The target, from the bacterial DNA mismatch repair protein MutS: MSIQDSEEDQIEYPITSEIDLHTFRPNEVSSLLREYIKECRERDILEIRVIHGKGTGTLREGVHRLLDQMHNEVRSYRLGDETSGSWGATLVMLNRL

The starting design, a 66-residue minibinder: PTLEEQIQTIRDMIATIEQMERVVRMIEETHARGPSRENEAAIANLRLVLYVLKKLLERNLREARQ

The site on MutS combined a hydrophobic patch (Ile15, Ile19, Phe24, Leu32 and Tyr36) with charged neighbors, including Glu35, Lys38, Glu39 and Arg43. The binder met it with its second helix, laying Leu48, Val49, Val52 and Leu53 across the patch. Binder Asn45 hydrogen-bonded to the backbone of target Asp20, and binder Tyr51 to target Arg43, while binder Arg59 formed salt bridges with target Glu35 and Glu42.

All structures and binding effects here were computed, not measured, and could be mistaken. Each mutant was compared with the parent sequence, meaning the best design up to that point, and only improvements were carried forward.

Per the model, binding after p.Met20Gln moved sharply upward. The methionine, on the binder's first helix, had made no lasting contact with MutS, whereas glutamine rested against target Phe24. Engaging that ring from the first helix may explain the gain. This mutant became the parent sequence.

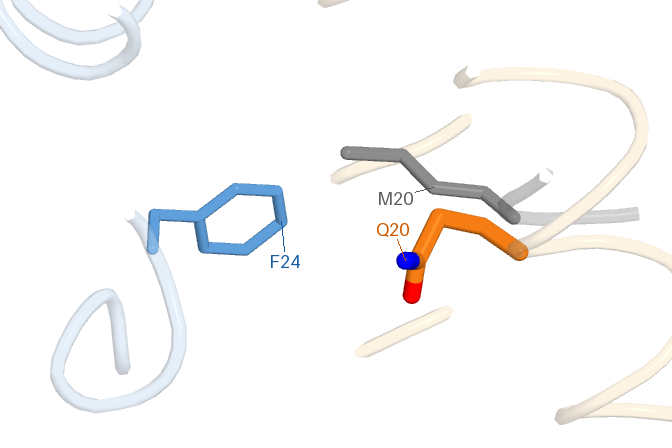
The p.Met20Gln mutation beside target Phe24, with the old side chain gray, the new one orange and the target blue. Only one of the repeated predictions is pictured each time, with dashes for its possible hydrogen bonds; a bond that most other predictions lack is treated as absent in the text.

The p.Thr16Ile mutant was predicted to bind about as well as the parent sequence. Threonine, also on the first helix, had only grazed target Glu28, and isoleucine leaned on it more fully. Extra hydrocarbon beside a charged residue seemingly offered little.

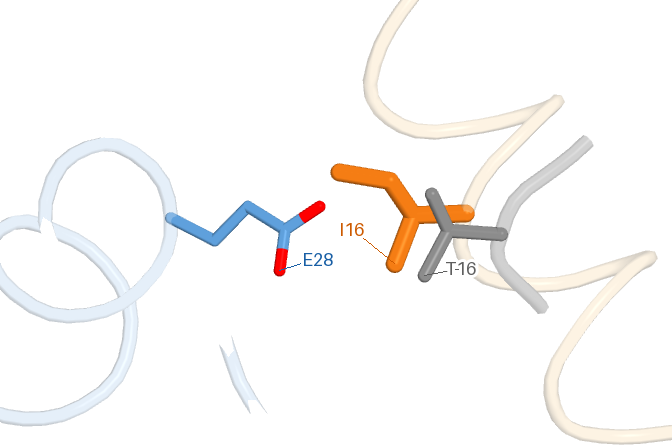
The p.Thr16Ile mutation beside target Glu28.

With p.Arg47Val in place, the modelled binder appeared to match the parent sequence. Valine reached target Tyr13 from the second helix, where arginine had found no regular partner, but the added contact brought no evident benefit.

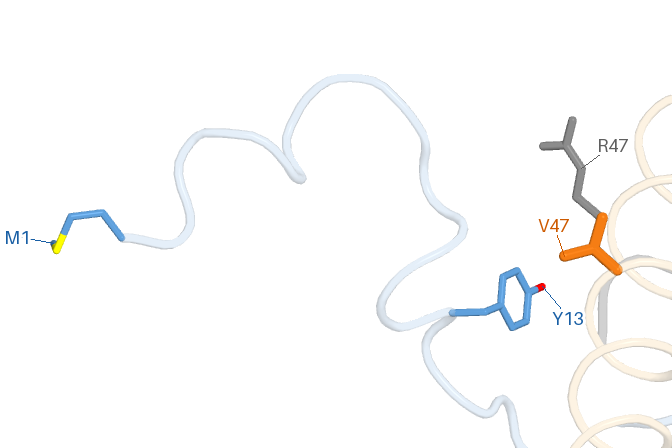
The p.Arg47Val mutation with target Met1 and Tyr13.

For p.Val52Ile, the model expected binding to fall. Isoleucine kept valine's contacts with target Leu32, Glu35 and Tyr36 and extended to Glu39. The space in the middle of the interface may already have been full, leaving little room for another carbon.

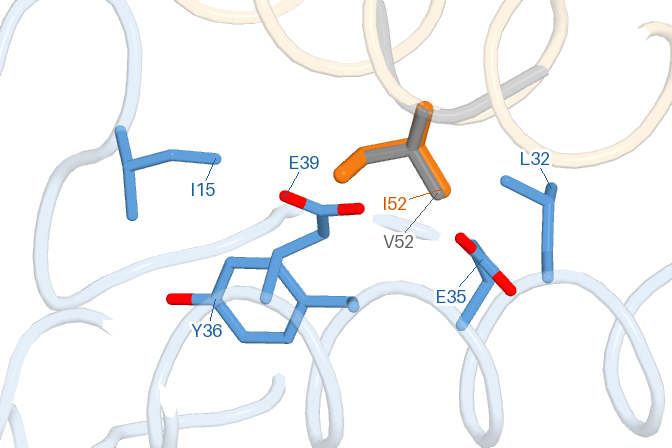
The p.Val52Ile mutation among target Ile15, Leu32, Glu35, Tyr36 and Glu39.

Predicted binding after p.Lys55Thr moved neither up nor down. The long lysine had lain along target Glu35 and Glu39, which threonine hardly reached. Despite those acidic neighbors, the positive charge apparently contributed little.

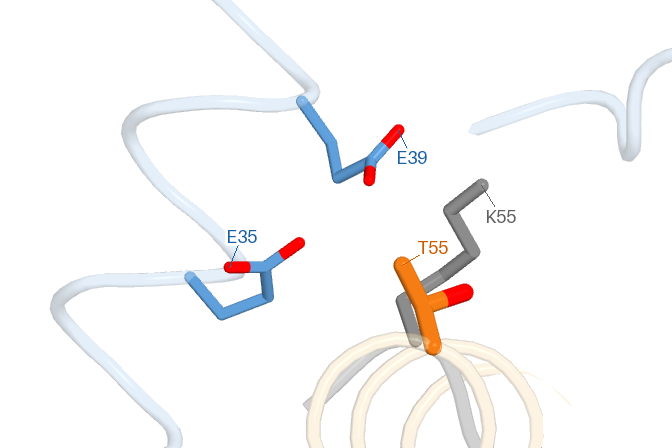
The p.Lys55Thr mutation with target Glu35 and Glu39.

The model judged the p.Leu48Ala mutant a worse binder than the parent sequence. Leucine had nestled against target Ile15, Ile19 and Tyr36, while alanine merely brushed Pro14 and Ile15. Binder Leu50 picked up target Tyr13, but that probably could not make up for uncovering part of the hydrophobic patch.

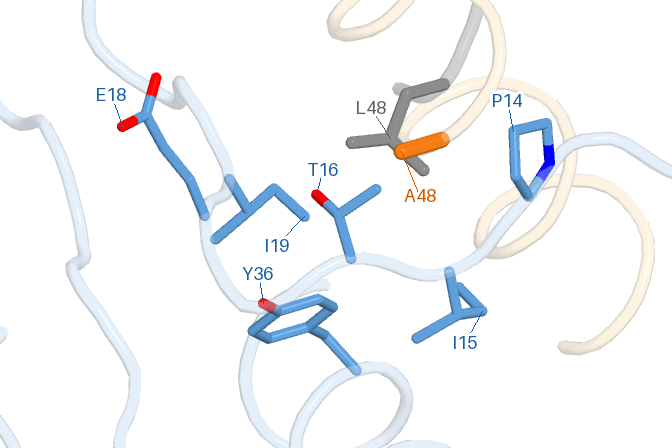
The p.Leu48Ala mutation with target Pro14, Ile15, Thr16, Glu18, Ile19 and Tyr36.

With p.Leu48His, the binder appeared to equal the parent sequence in predicted binding. Histidine preserved leucine's contacts, added target Thr16, and hydrogen-bonded to the target backbone at Thr16 and Glu18. Binder Tyr51 also met target Pro14. The new bonds may have just repaid the cost of burying a polar ring, and leucine stayed.

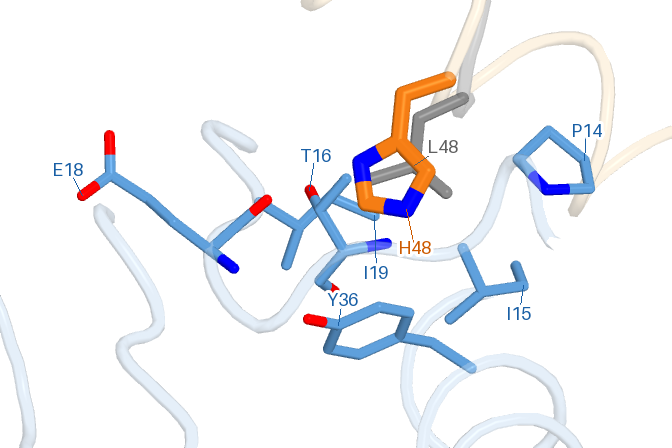
The p.Leu48His mutation with target Pro14, Ile15, Thr16, Glu18, Ile19 and Tyr36.

For p.Tyr51Phe, binding was expected to drop. In the parent sequence, tyrosine touched target Tyr13 and Ile15 and hydrogen-bonded to Arg43. Phenylalanine kept Ile15, traded Tyr13 for Glu39 and, lacking a hydroxyl, lost the bond. Either the missing bond or the altered packing could account for the decline.

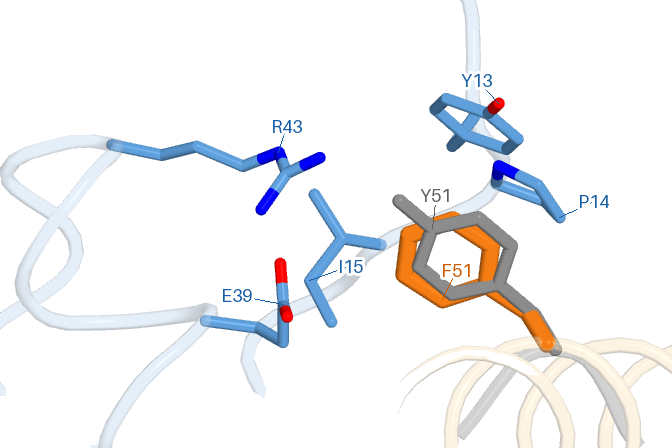
The p.Tyr51Phe mutation with target Tyr13, Pro14, Ile15, Glu39 and Arg43.

Per the model, binding after p.Lys55Ala stayed level. Alanine remained against target Glu35 but gave up Glu39, another sign that most of the lysine side chain was dispensable.

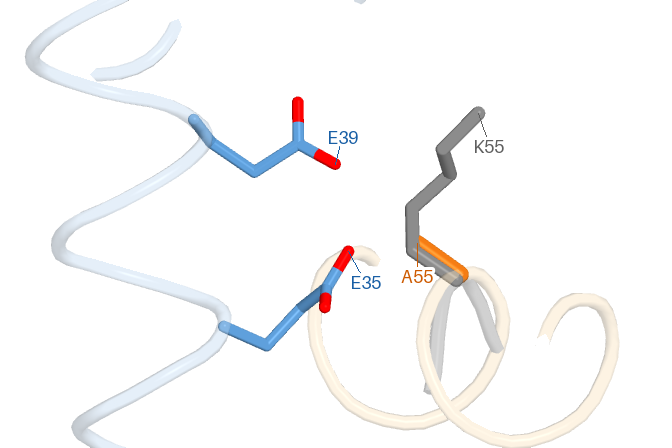
The p.Lys55Ala mutation with target Glu35 and Glu39.

The p.Met13Thr mutant was predicted to bind better than the parent sequence. Neither residue at this first-helix position stayed in touch with MutS, so the contacts did not explain the gain. The mutation joined p.Met20Gln in the new parent sequence.

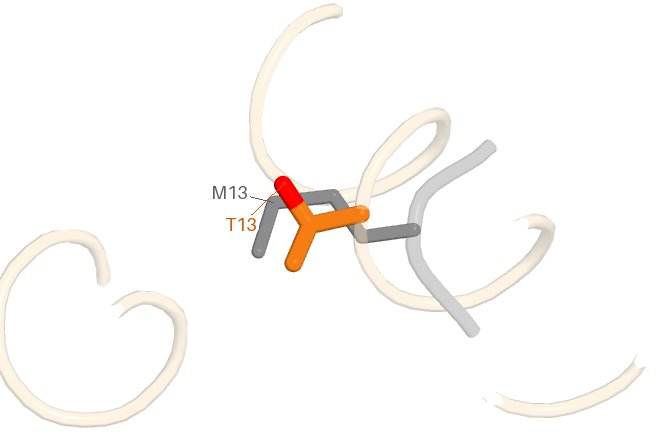
The p.Met13Thr mutation, with no target residue near enough to draw.

With p.Ile27Thr in place, the modelled binder appeared to underperform the parent sequence. Neither side chain engaged the target, but further along the first helix Gln20 lost target Phe24 and binder Ile17 took it up. The smaller, more polar threonine may have changed how that helix sat.

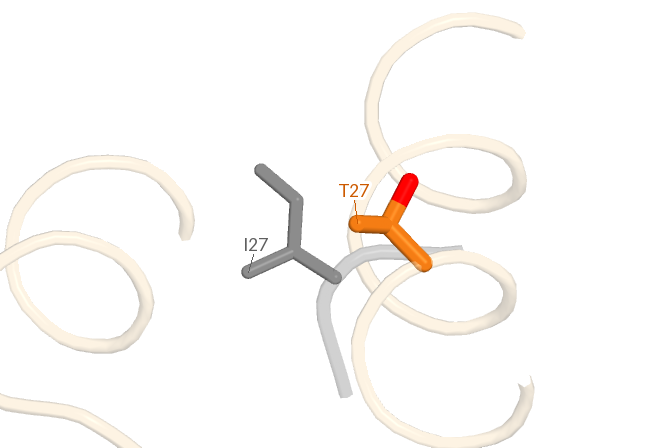
The p.Ile27Thr mutation, with the old binder laid onto the new pose and no target residue near enough to draw.

For p.Val49Ile, the model expected binding to hold. Both residues touched target Ile19 and Phe24, and isoleucine exchanged target Leu32 for Leu21. This looked like an even trade of hydrophobic contacts, unlike the same substitution at binder position 52.

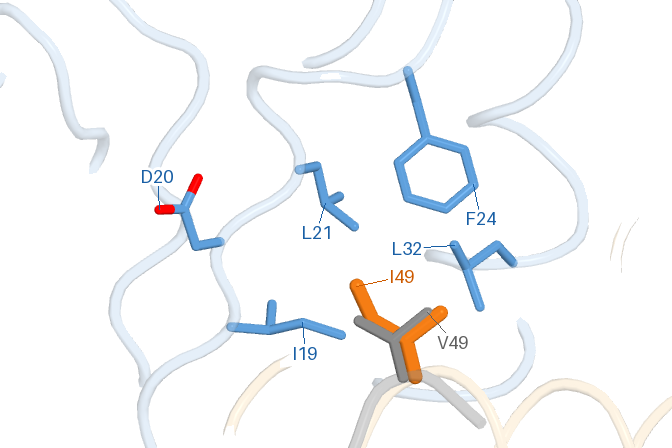
The p.Val49Ile mutation with target Ile19, Asp20, Leu21, Phe24 and Leu32.

Computed binding after p.Lys54Arg was essentially unmoved. The swap conserved a positive charge on the second helix, and neither side chain had a persistent partner on MutS.

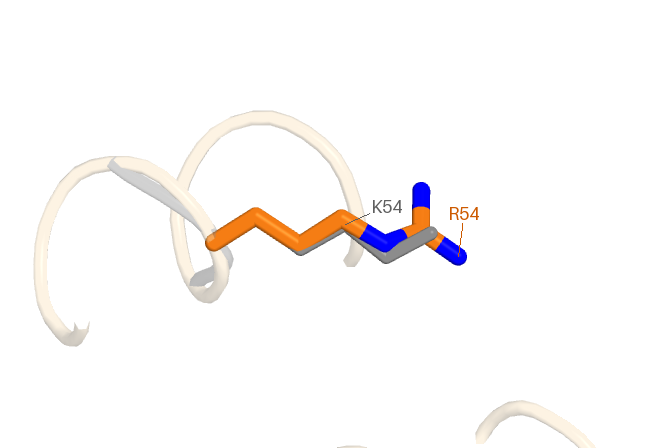
The p.Lys54Arg mutation, with no target residue close enough to show.

The p.Thr16Ile mutation came up again, now alongside binder Thr13, and its predicted binding was again equivalent to the parent sequence's. Threonine had skimmed target Phe24 and Glu28, while isoleucine settled against Glu28 alone, to no apparent advantage.

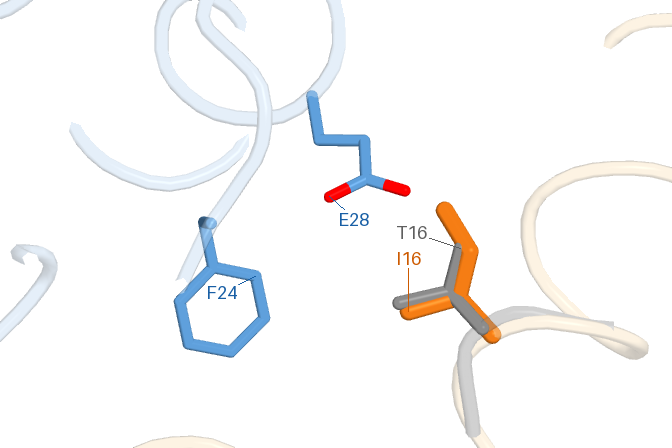
The p.Thr16Ile mutation with target Phe24 and Glu28.

With p.Asn45Leu in place, the binder was predicted to fall far short of the parent sequence. Leucine could not reproduce asparagine's hydrogen bond to the backbone of target Asp20, and lay against target Ser17 and Glu18 in a shifted pose. Binder Leu48 left target Ile15 and Ile19 for Arg43, and binder Gln20 ceded target Phe24 to binder Thr16. A new salt bridge between binder Asp12 and target Arg25 did not compensate. The asparagine had probably helped hold the helix in register.

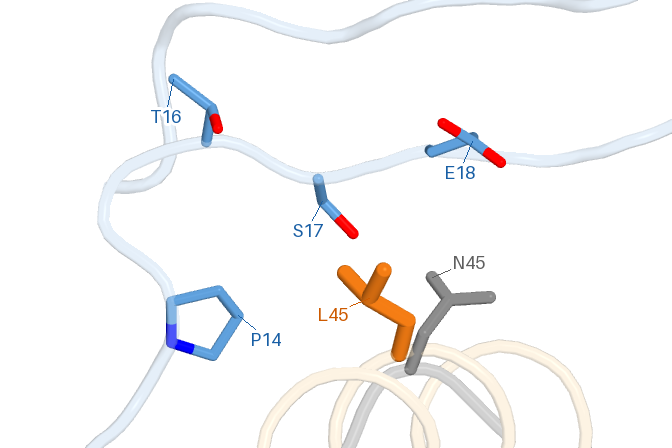
The p.Asn45Leu mutation with target Pro14, Thr16, Ser17 and Glu18, the old binder laid onto the new pose.

For p.Leu48Phe, the model expected binding to fall steeply. Phenylalanine touched target Ile15, Ile19 and Tyr36 just as leucine had, and binder Thr16 gained target Phe24, so the contacts alone did not explain the loss. Since histidine had been tolerated, the larger ring may have fitted poorly, with no hydrogen bonds to offset the strain.

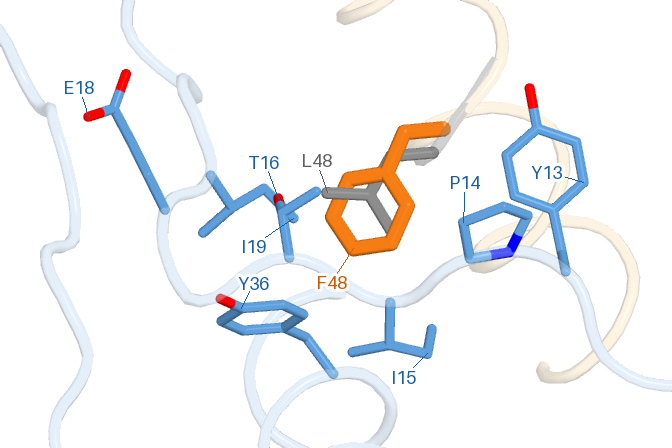
The p.Leu48Phe mutation with target Tyr13, Pro14, Ile15, Thr16, Glu18, Ile19 and Tyr36.

Per the model, binding after p.Asn45Val moved far downward. Valine lost the bond to target Asp20 and sat against target Pro14 as the pose shifted. Again, binder Leu48 abandoned target Ile15 and Ile19 for Arg43, and binder Thr16 replaced Gln20 on target Phe24. Binder Asp12 also came near the like-charged target Glu28. Similar disruption from nonpolar residues of different sizes pointed to the missing hydrogen bond as the likely cause.

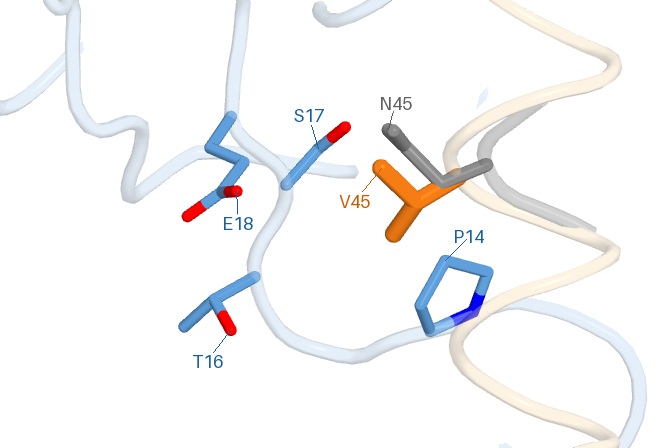
The p.Asn45Val mutation with target Pro14, Thr16, Ser17 and Glu18, the old binder laid onto the new pose.

The p.Lys55Met mutant was computed to bind on a par with the parent sequence. Methionine kept lysine's contacts with target Glu35 and Glu39 without its charge. Together with threonine and alanine, it suggested that neither charge nor length mattered much here.

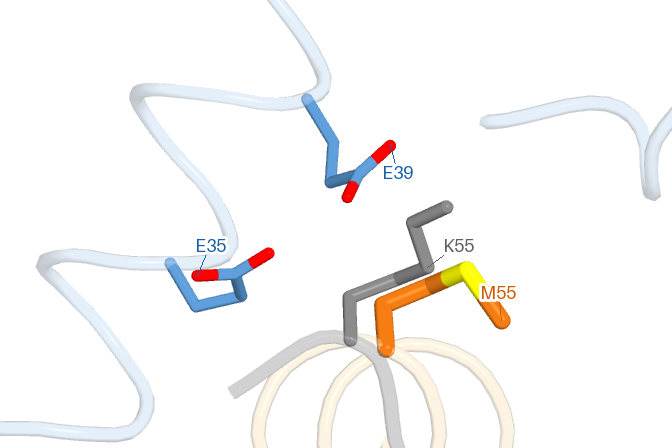
The p.Lys55Met mutation with target Glu35 and Glu39.

The best design overall was p.Met13Thr + p.Met20Gln, predicted to bind far better than the start, with a confidently modelled interface.

Its sequence: PTLEEQIQTIRDTIATIEQQERVVRMIEETHARGPSRENEAAIANLRLVLYVLKKLLERNLREARQ

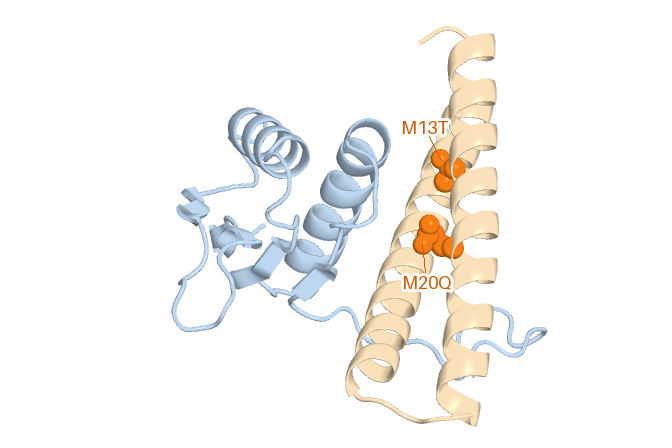
The final complex, with MutS pale blue, the binder pale orange and the side chains changed by p.Met13Thr + p.Met20Gln as orange spheres.

Against this target, the predictions favored a helix anchored by a hydrogen bond and fitted closely to the hydrophobic patch. Binder Asn45 supplied the anchor at the backbone of target Asp20. Position 48 called for a medium-sized side chain, either leucine or a hydrogen-bonding histidine. Position 52 preferred valine to isoleucine, whereas 49 accepted both. Tyrosine was favored over phenylalanine at 51, although its bond to target Arg43 was absent from the final model. Binder Leu53, Leu56 and Arg59, the last salt-bridged to target Glu35, completed that face but were never varied.

On the binder's first helix, the predictions favored Gln20 against target Phe24, along with Thr13 and Ile27, which seemed to act indirectly. Binder positions 16, 47, 54 and 55 tolerated the substitutions tried. The changes to avoid were, above all, nonpolar replacements for Asn45 and phenylalanine at 48, followed by alanine at 48, added bulk at 52, loss of the hydroxyl at 51 and threonine at 27.